Antibody changes against a YchJ-like domain

The antibody Fv covered a mixed surface on its target, a YchJ-like middle NTF2-like domain-containing protein from Bacteroidota. Helices and adjoining loops supplied aromatic, aliphatic and polar side chains, while strands added more rings and an acidic stretch near the C-terminus. Every complex described here was modelled, and every binding outcome was a prediction rather than a measurement.

Target sequence: METELCRCCSGLKYVDCCKSYHQLQADAKTPEALMRSRYCAYALHLADYIVLTTHPNLRHLHQKETILAWAKANSWLKLEICAAENNIVEFKAYYLHQNSMQVHHERSTFLVYKQKWFYLDGEYF

Starting antibody: VH: QITLKESGPTLVKPTQTLTLTCTFSGFSYSFGGGVISWIRQPPGKALEWLASISFDGTKHYNPSLKSRLTVTKDTSKNQVVLTMTNMDPVDTATYYCARLKRGYLKYWGQGTLVTVSS VL: DIQMTQSPSSLSTSVGDRVTITCRASQDIDTRLAWYQQKPGKAPKLLIYDASSLASGVASRFSGSGSGTDFTFTISSLQPEDVATYFCQQGYNPYQTFGQGTKLEIK

A model of the two together, with the target as the first chain:
């Protein structure tokens, strides 16, 4: 665990990357850092972190137990950040769903609320 | 381009079960979000929200109709299915599926008119 | 449950006039309100989201304001193509409640 690379594919060890975000000891300072931490949370089955980092106005559309079940139903393979600028992150997420390779390509929008970044929504390719 | 299209029967007899399919293209579900809603509109009347389902499987139903509604998804087919039991002539309406963006109904299907008559 | 009350139910006015439509929520919904335009035989089109934000590709003569329980939709100068029914809708909770609509016609 302490020597393992972060699932967000930053090239850093988990303890030096997403761990402080997941432990609520630091807030992500950029949309890219937040997106990496959310992908890593899916891979580590941290459903509370996904709810907490979703914009408060949209949280009611999702349930923690449902997110957890979906995260556990997938095998999370890789994250590739294609572009990150201002409040937009474009990325590709690679995972197996029911033993079928999925490549999820999204351009996500993030917003600041009470001085923290939150995931809002995305457009897909 | 993002599109949604409703399909299913256009004529249903009272007491029968209506099954409608929303097929969408030009997008897949978002990573942690993506919500499809069903809305209906009786001729000349107001829009009424029926149900919604998120990519993660979270479902919500109009409380006044909850006992009659079921919404499911098949992500491999890019489909969402609405089932409404015990149809009555007052349920005659155009049925729409729509996708939320920023929590509001940005992308709509063309709608399908379902007539309920004996 | 959140109820949305829209007024007036219909409105007839002249090209170039300023149009105002109001929507009242049965409880505080912050700014979580959208306005839609619907022309006969067509699906609704999102015009305004979060009370005052103009949706992409929507003409600047459309605007919205308000917070809490009272919301206003305005067309600054009515055009012939604006003849439609207008709906408000709350985005505060999952139940996505609509107002009853306002039919707008030209004299």
């Amino acid at each position: 665990m302490e020597t393992e690379l972060c699932r967000c594919c930053s090239g850093l060890k988990y303890v030096d990357c997403c761990k402080s975000y997941h432990q609520l000891q630091a807030d992500a300072k950029t949309p890219e850092a937040l997106m990496r931490s959310r992908y890593c949370a899916y891979a580590l089955h941290l459903a509370d972190y996904i709810v907490l980092t979703t914009h408060p106005n949209l949280r009611h559309l999702h349930q923690k137990e449902t997110i957890l079940a979906w995260a556990k139903a997938n095998s999370w393979l890789k994250l590739e950040i294609c572009a990150a600028e201002n409040n937009i992150v474009e990325f590709k997420a690679y995972y197996l769903h029911q033993n079928s390779m999925q490549v999820h390509h999204e351009r996500s929008t993030f917003l600041v609320y009470k001085q923290k970044w939150f995931y809002l929504d995305g457009e897909y390719f | 381009q993002i599109t949604l299209k409703e399909s299913g029967p256009t004529l249903v007899k009272p007491t029968q079960t209506l099954t409608l399919t929303c097929t969408f293209s030009g997008f897949s579900y978002s990573f942690g979000g993506g919500v499809i809603s069903w809305i209906r509109q009786p001729p000349g009347k107001a829009l009424e929200w029926l149900a919604s389902i998120s990519f993660d499987g979270t479902k919500h139903y109009n409380p006044s109709l909850k006992s009659r509604l079921t919404v499911t998804k098949d992500t491999s087919k890019n489909q969402v299915v609405l089932t409404m039991t015990n149809m009555d002539p007052v349920d005659t309406a155009t049925y729409y599926c729509a996708r939320l963006k920023r929590g509001y109904l940005k992308y709509w299907g063309q709608g399908t008119l379902v007539t309920v008559s004996s | 449950d959140i109820q949305m009350t829209q007024s007036p139910s219909s409105l007839s006015t002249s090209v170039g006039d300023r149009v105002t439509i109001t929507c009242r929520a049965s409880q505080d919904i912050d700014t979580r309100l959208a306005w839609y335009q619907q022309k006969p035989g067509k699906a609704p089109k999102l015009l305004i989201y979060d009370a005052s934000s103009l949706a992409s590709g929507v003409a600047s003569r459309f605007s919205g304001s308000g917070s809490g329980t009272d919301f206003t939709f305005t067309i600054s100068s009515l055009q012939p193509e604006d003849v439609a029914t207008y709906f408000c809708q709350q985005g505060y909770n999952p139940y996505q409640t609509f107002g009853q609509g306002t039919k707008l016609e030209i004299k």

Residues were numbered sequentially along each chain, without an antibody numbering scheme. Each mutant was built on the best design so far, called the template.

1. Phenylalanine in place of heavy-chain Asp56 was predicted to bind the target more tightly. In CDR-H2, the aspartate had hydrogen-bonded to target His62 and rested against Thr66 and Ile67. The ring touched all three and also reached target Tyr42 and Trp70, suggesting that this largely hydrophobic patch suited an aromatic group better than a charge. This mutant became the template.

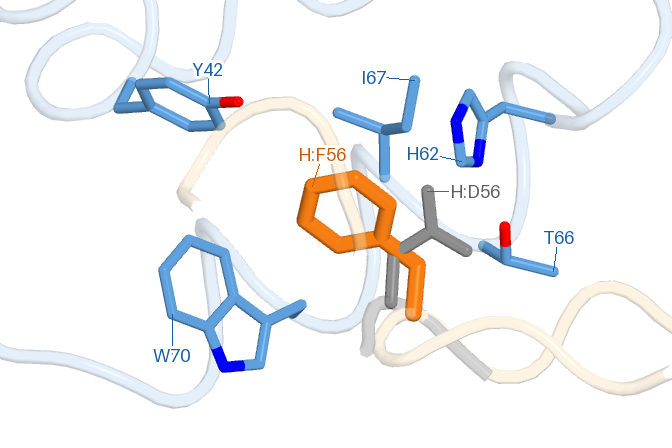
Phenylalanine in place of heavy-chain Asp56 beside target Tyr42, His62, Thr66, Ile67 and Trp70, with the old side chain gray, the new orange and the target blue. Dashes in these pictures mark polar contacts in a single prediction; some don't hold up in repeat predictions, and the text doesn't count them.

2. Proline, asparagine and histidine in place of heavy-chain Phe56, Thr58 and Arg102, with glycine in place of light-chain Arg32, bound far worse than the template in the prediction. The old residues had touched target Trp70, Gln63, Leu120 and Asn57, respectively, among others. The mutant could not be placed reliably, so its contacts offered no explanation.

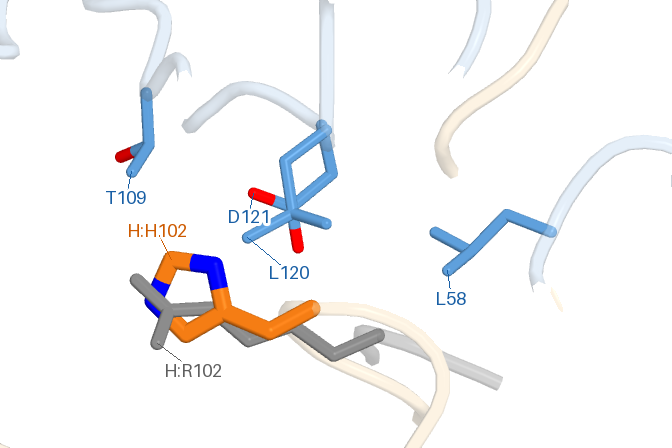
Histidine in place of heavy-chain Arg102, with target Leu58, Leu120 and Asp121.

3. With alanine in place of both light-chain Gly91 and Pro94, predicted binding rose. In CDR-L3, the glycine had grazed target Asn57 and His60, and the proline had lain against that histidine. Both alanines only brushed it, so the contacts did not explain the gain. Both changes were carried forward.

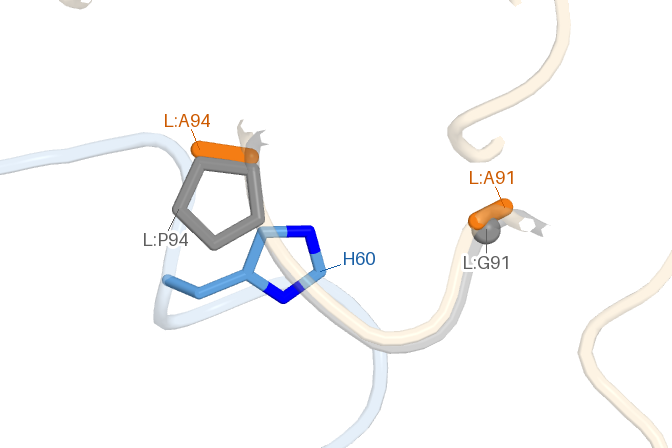
Alanines in place of light-chain Gly91 and Pro94, with target His60.

4. Glycine, methionine and aspartate in place of heavy-chain Ser30, Gly34 and Ser54, with valine in place of light-chain Arg32, gave a model suggesting better binding. Heavy-chain Met34 met target Tyr124, where glycine had made no steady contact, and heavy-chain Asp54 turned a faint touch on target His62 into a hydrogen bond. Heavy-chain position 30 stayed peripheral, and the valine only grazed target Asn57, which the arginine had leaned on. The added packing and bond may have helped, although neither was isolated. All four changes entered the template.

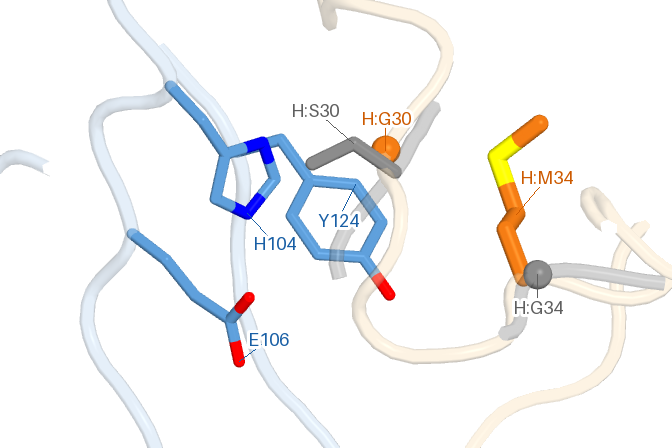
Glycine and methionine in place of heavy-chain Ser30 and Gly34, with target His104, Glu106 and Tyr124.

5. Relative to the template, proline in place of heavy-chain Phe56 was expected to bind worse. It kept contact with target Thr66 and Ile67 but lost Tyr42 and Trp70, probably because its small ring could not span the patch.

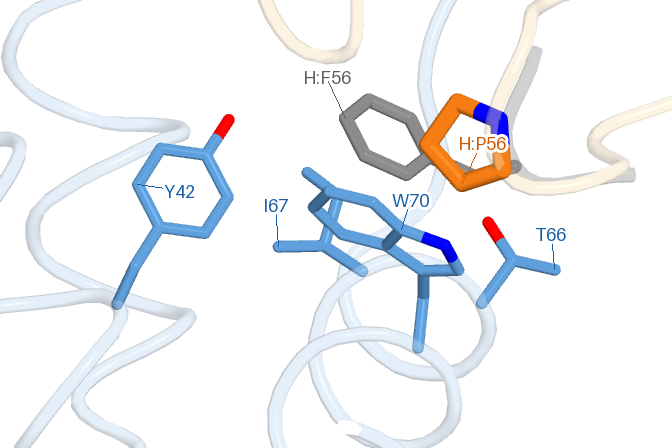
Proline in place of heavy-chain Phe56, with target Tyr42, Thr66, Ile67 and Trp70.

6. For glycine in place of light-chain Tyr92, computed binding was essentially flat. Either residue only skimmed target His60, so the ring apparently contributed little. The template kept tyrosine.

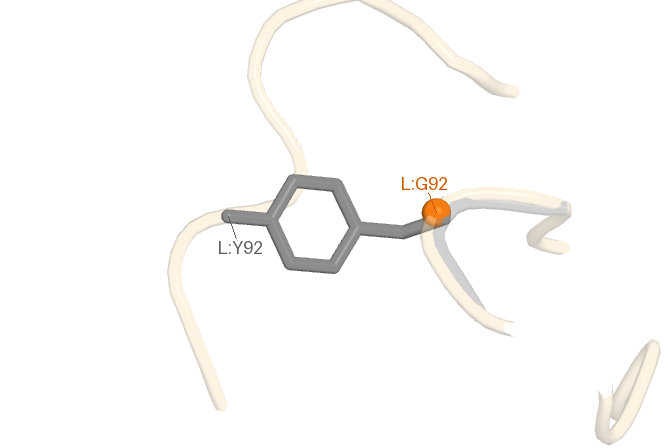
Glycine in place of light-chain Tyr92, with no target residue near enough to draw.

7. Leucine in place of heavy-chain Phe56 was predicted to hold the target more loosely. It retained target Thr66, Ile67 and Trp70 but missed Tyr42. Hydrophobic character alone seemed insufficient without the reach or flat face of phenylalanine, which stayed in the template.

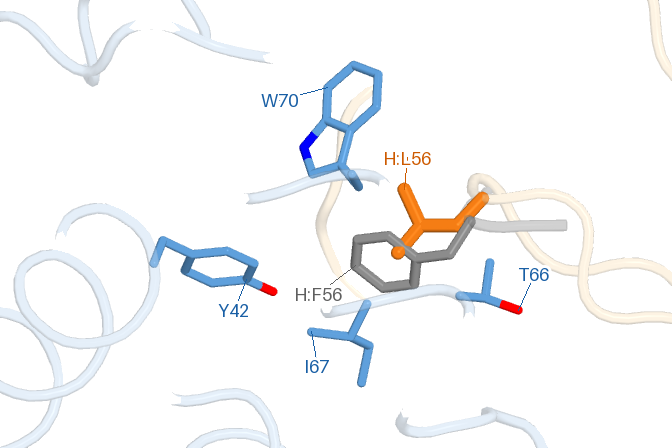
Leucine in place of heavy-chain Phe56, with target Tyr42, Thr66, Ile67 and Trp70.

8. Next to the template, the mutant with lysine, valine, lysine and tryptophan in place of heavy-chain Ser28, Phe31, Leu100 and Gly103 was modelled as binding worse. The CDR-H1 phenylalanine had nestled among target Tyr42, Trp70, Trp76, Ala93, Tyr95 and His104, whereas valine reached only Trp70 and His104. The serine's hydrogen bond to the backbone of target Phe125 also disappeared. Heavy-chain Lys100 still met target Leu61, and the tryptophan gained packing around target Leu58 and Leu120, apparently without offsetting the losses.

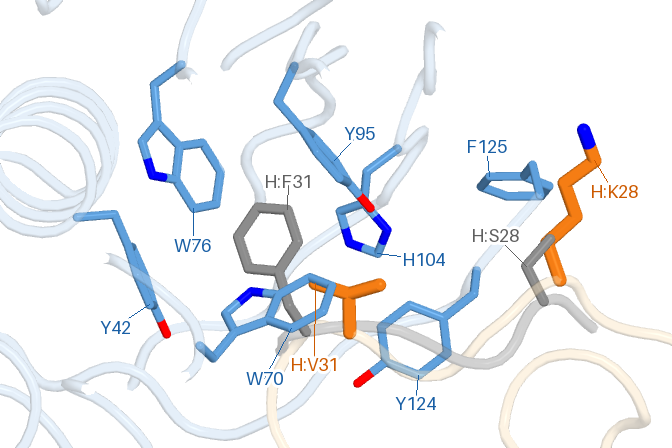
Valine and lysine in place of heavy-chain Phe31 and Ser28, with target Tyr42, Trp70, Trp76, His104 and Phe125.

9. With threonine and tyrosine in place of heavy-chain Phe31 and Phe55, predicted binding fell. Tyrosine lay against target Trp70 as its predecessor had. Threonine hydrogen-bonded to target His104 and touched Trp70 but lost the rest of the aromatic pocket, making it the likelier, though unproven, cause.

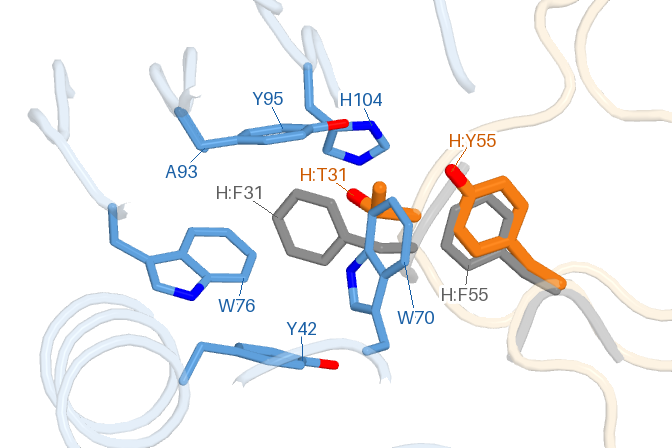
Threonine and tyrosine in place of heavy-chain Phe31 and Phe55, with target Tyr42, Trp70, Trp76, Tyr95 and His104.

10. Modelling aspartate in place of heavy-chain Phe56 and proline in place of light-chain Ala94 suggested far poorer binding. These returns to starting residues removed the ring spanning target Tyr42 and Trp70 and altered a position whose backbone by then hydrogen-bonded to target His60. No trustworthy arrangement emerged to show the new contacts.

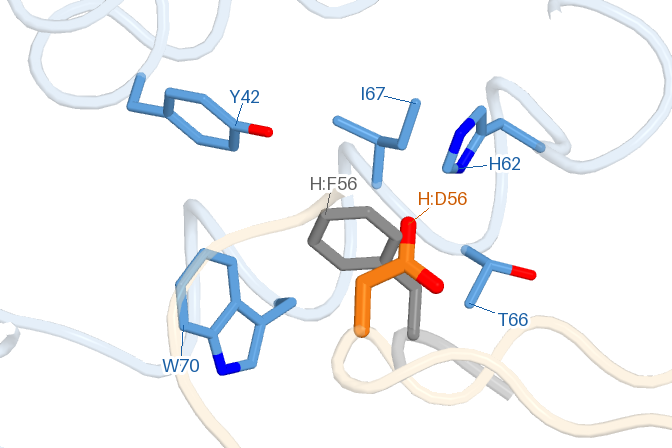
Aspartate in place of heavy-chain Phe56, with target Tyr42, His62, Thr66, Ile67 and Trp70.

11. Histidine and proline in place of heavy-chain Asp54 and Phe56 were expected to bind far worse than the template. Histidine still hydrogen-bonded to target His62, but proline lost target Tyr42 and Ile67, and nearby heavy-chain Thr58 lost its bond to the backbone of target Gln63. The drop exceeded that for proline alone, suggesting that the bulkier histidine further disturbed the loop's fit.

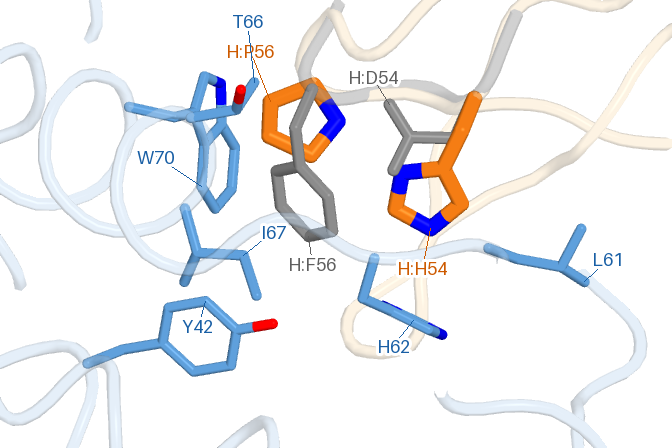
Histidine and proline in place of heavy-chain Asp54 and Phe56, with target Tyr42, Leu61, His62 and Trp70.

12. For leucine in place of both heavy-chain Arg99 and Arg102, the computed effect on binding was negative. In CDR-H3, position 99 lost its hydrogen bond to the backbone of target Gly122 and its contact with Tyr124, while position 102 kept target Leu120 and Asp121. Heavy-chain Lys101 also lost its salt bridge to target Glu123. This acidic strand plausibly preferred long, positively charged partners.

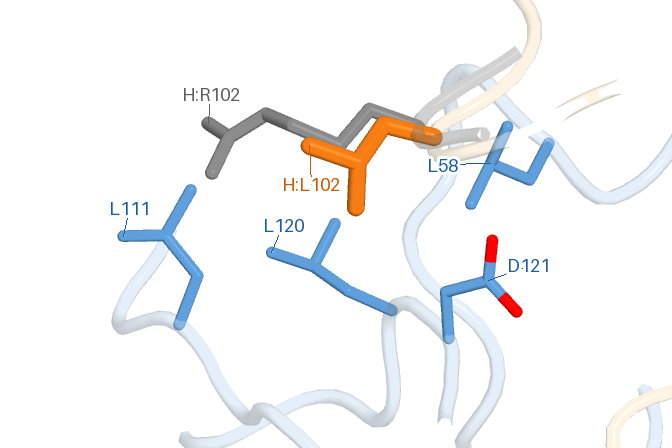
Leucine in place of heavy-chain Arg102, with target Leu58, Leu111, Leu120 and Asp121.

13. Arginine in place of heavy-chain Lys101 was predicted to bind much like the template. Both residues formed salt bridges with target Asp121 and Glu123, so the charge seemed to matter more than the group carrying it. Lysine was retained.

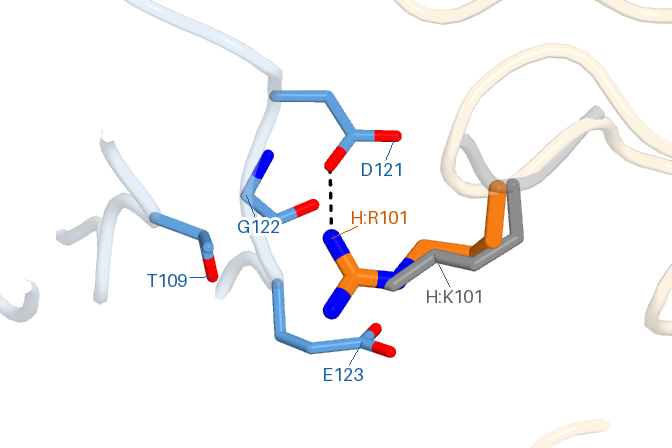
Arginine in place of heavy-chain Lys101, with target Asp121, Gly122 and Glu123.

14. Beside the template, the mutant with asparagine, isoleucine and aspartate in place of heavy-chain Asp54, Phe56 and Arg99, plus tryptophan in place of light-chain Tyr92, was modelled as binding far worse. The old heavy-chain residues had engaged target His62, the Trp70 patch and Gly122. Losing the ring and bringing negative charge toward an acidic strand could both have hurt, but the complex was too uncertain to tell.

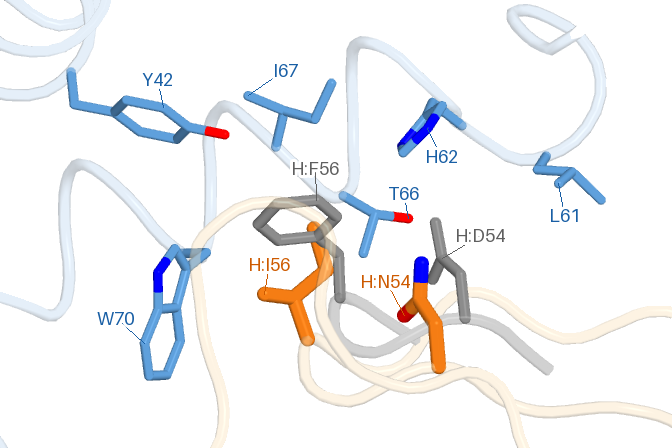
Asparagine and isoleucine in place of heavy-chain Asp54 and Phe56, with target Tyr42, His62, Ile67 and Trp70.

15. With histidine and arginine in place of heavy-chain Asp54 and Tyr107, predicted binding fell steeply. The aspartate had bonded to target His62, whereas the tyrosine had scarcely reached target Glu123. Mutant 11 cast suspicion on the histidine, but it was never tried alone, and no dependable structure emerged here.

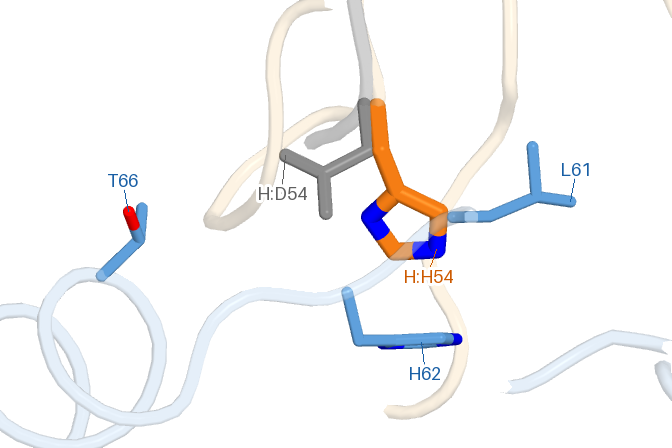
Histidine in place of heavy-chain Asp54, with target Leu61, His62 and Thr66.

16. For leucine and histidine in place of heavy-chain Gly33 and Thr58, computed binding stayed about level. Where glycine had made only glancing contact, leucine met target Thr54, His62 and Tyr119, and its backbone bonded to Tyr124. Histidine stayed against target His62 and Gln63 but lost the threonine's hydrogen bonds to Gln63 and Thr66. Gains and losses may have cancelled, and neither change was kept.

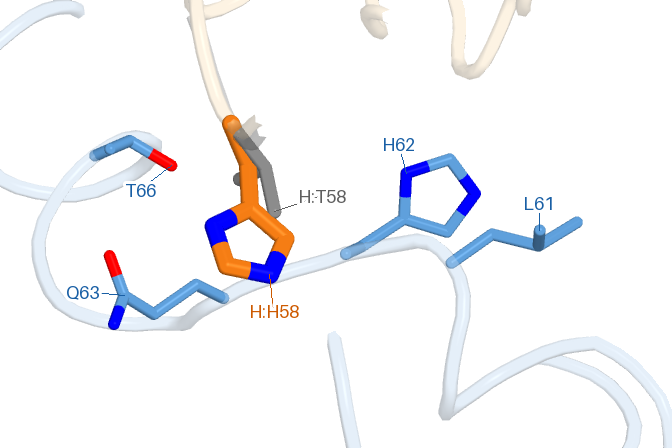
Histidine in place of heavy-chain Thr58, with target Leu61, His62, Gln63 and Thr66.

The best design was mutant 4, predicted to bind far better than the starting antibody, with a confidently modelled interface. It carried heavy-chain Gly30, Met34, Asp54 and Phe56, and light-chain Val32, Ala91 and Ala94.

Final antibody: VH: QITLKESGPTLVKPTQTLTLTCTFSGFSYGFGGMVISWIRQPPGKALEWLASIDFFGTKHYNPSLKSRLTVTKDTSKNQVVLTMTNMDPVDTATYYCARLKRGYLKYWGQGTLVTVSS VL: DIQMTQSPSSLSTSVGDRVTITCRASQDIDTVLAWYQQKPGKAPKLLIYDASSLASGVASRFSGSGSGTDFTFTISSLQPEDVATYFCQQAYNAYQTFGQGTKLEIK

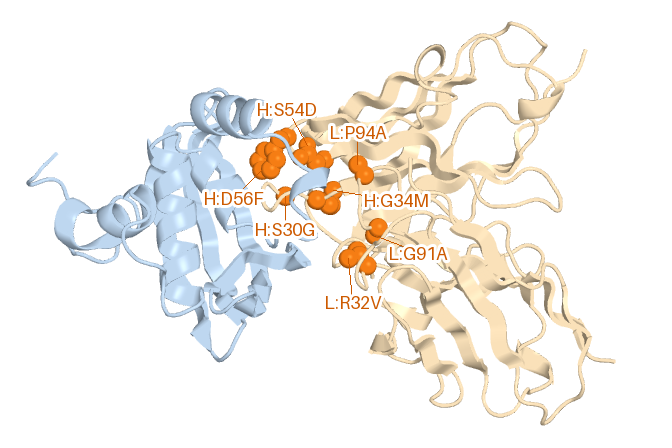
The whole final complex, with the target pale blue, the antibody pale orange and side chains differing from the start as orange spheres.

The predictions favored two aromatic anchors: heavy-chain Phe56 across target Tyr42, Thr66, Ile67 and Trp70, and heavy-chain Phe31 in the pocket containing target Trp76, Tyr95 and His104. Only the first was established by single changes. Around them, the favored design placed small hydrogen-bonding residues, heavy-chain Asp54 and Thr58, at target His62 and Gln63, and hydrophobic heavy-chain Met34 against target Tyr124. Basic side chains at heavy-chain positions 99, 101 and 102 lined the acidic strand, with lysine or arginine serving at 101, while light-chain Ala91 and Ala94 offered backbone bonds to target His60. The predictions argued against shrinking either anchor, stripping positive charge from CDR-H3, and combinations with histidine at heavy-chain position 54.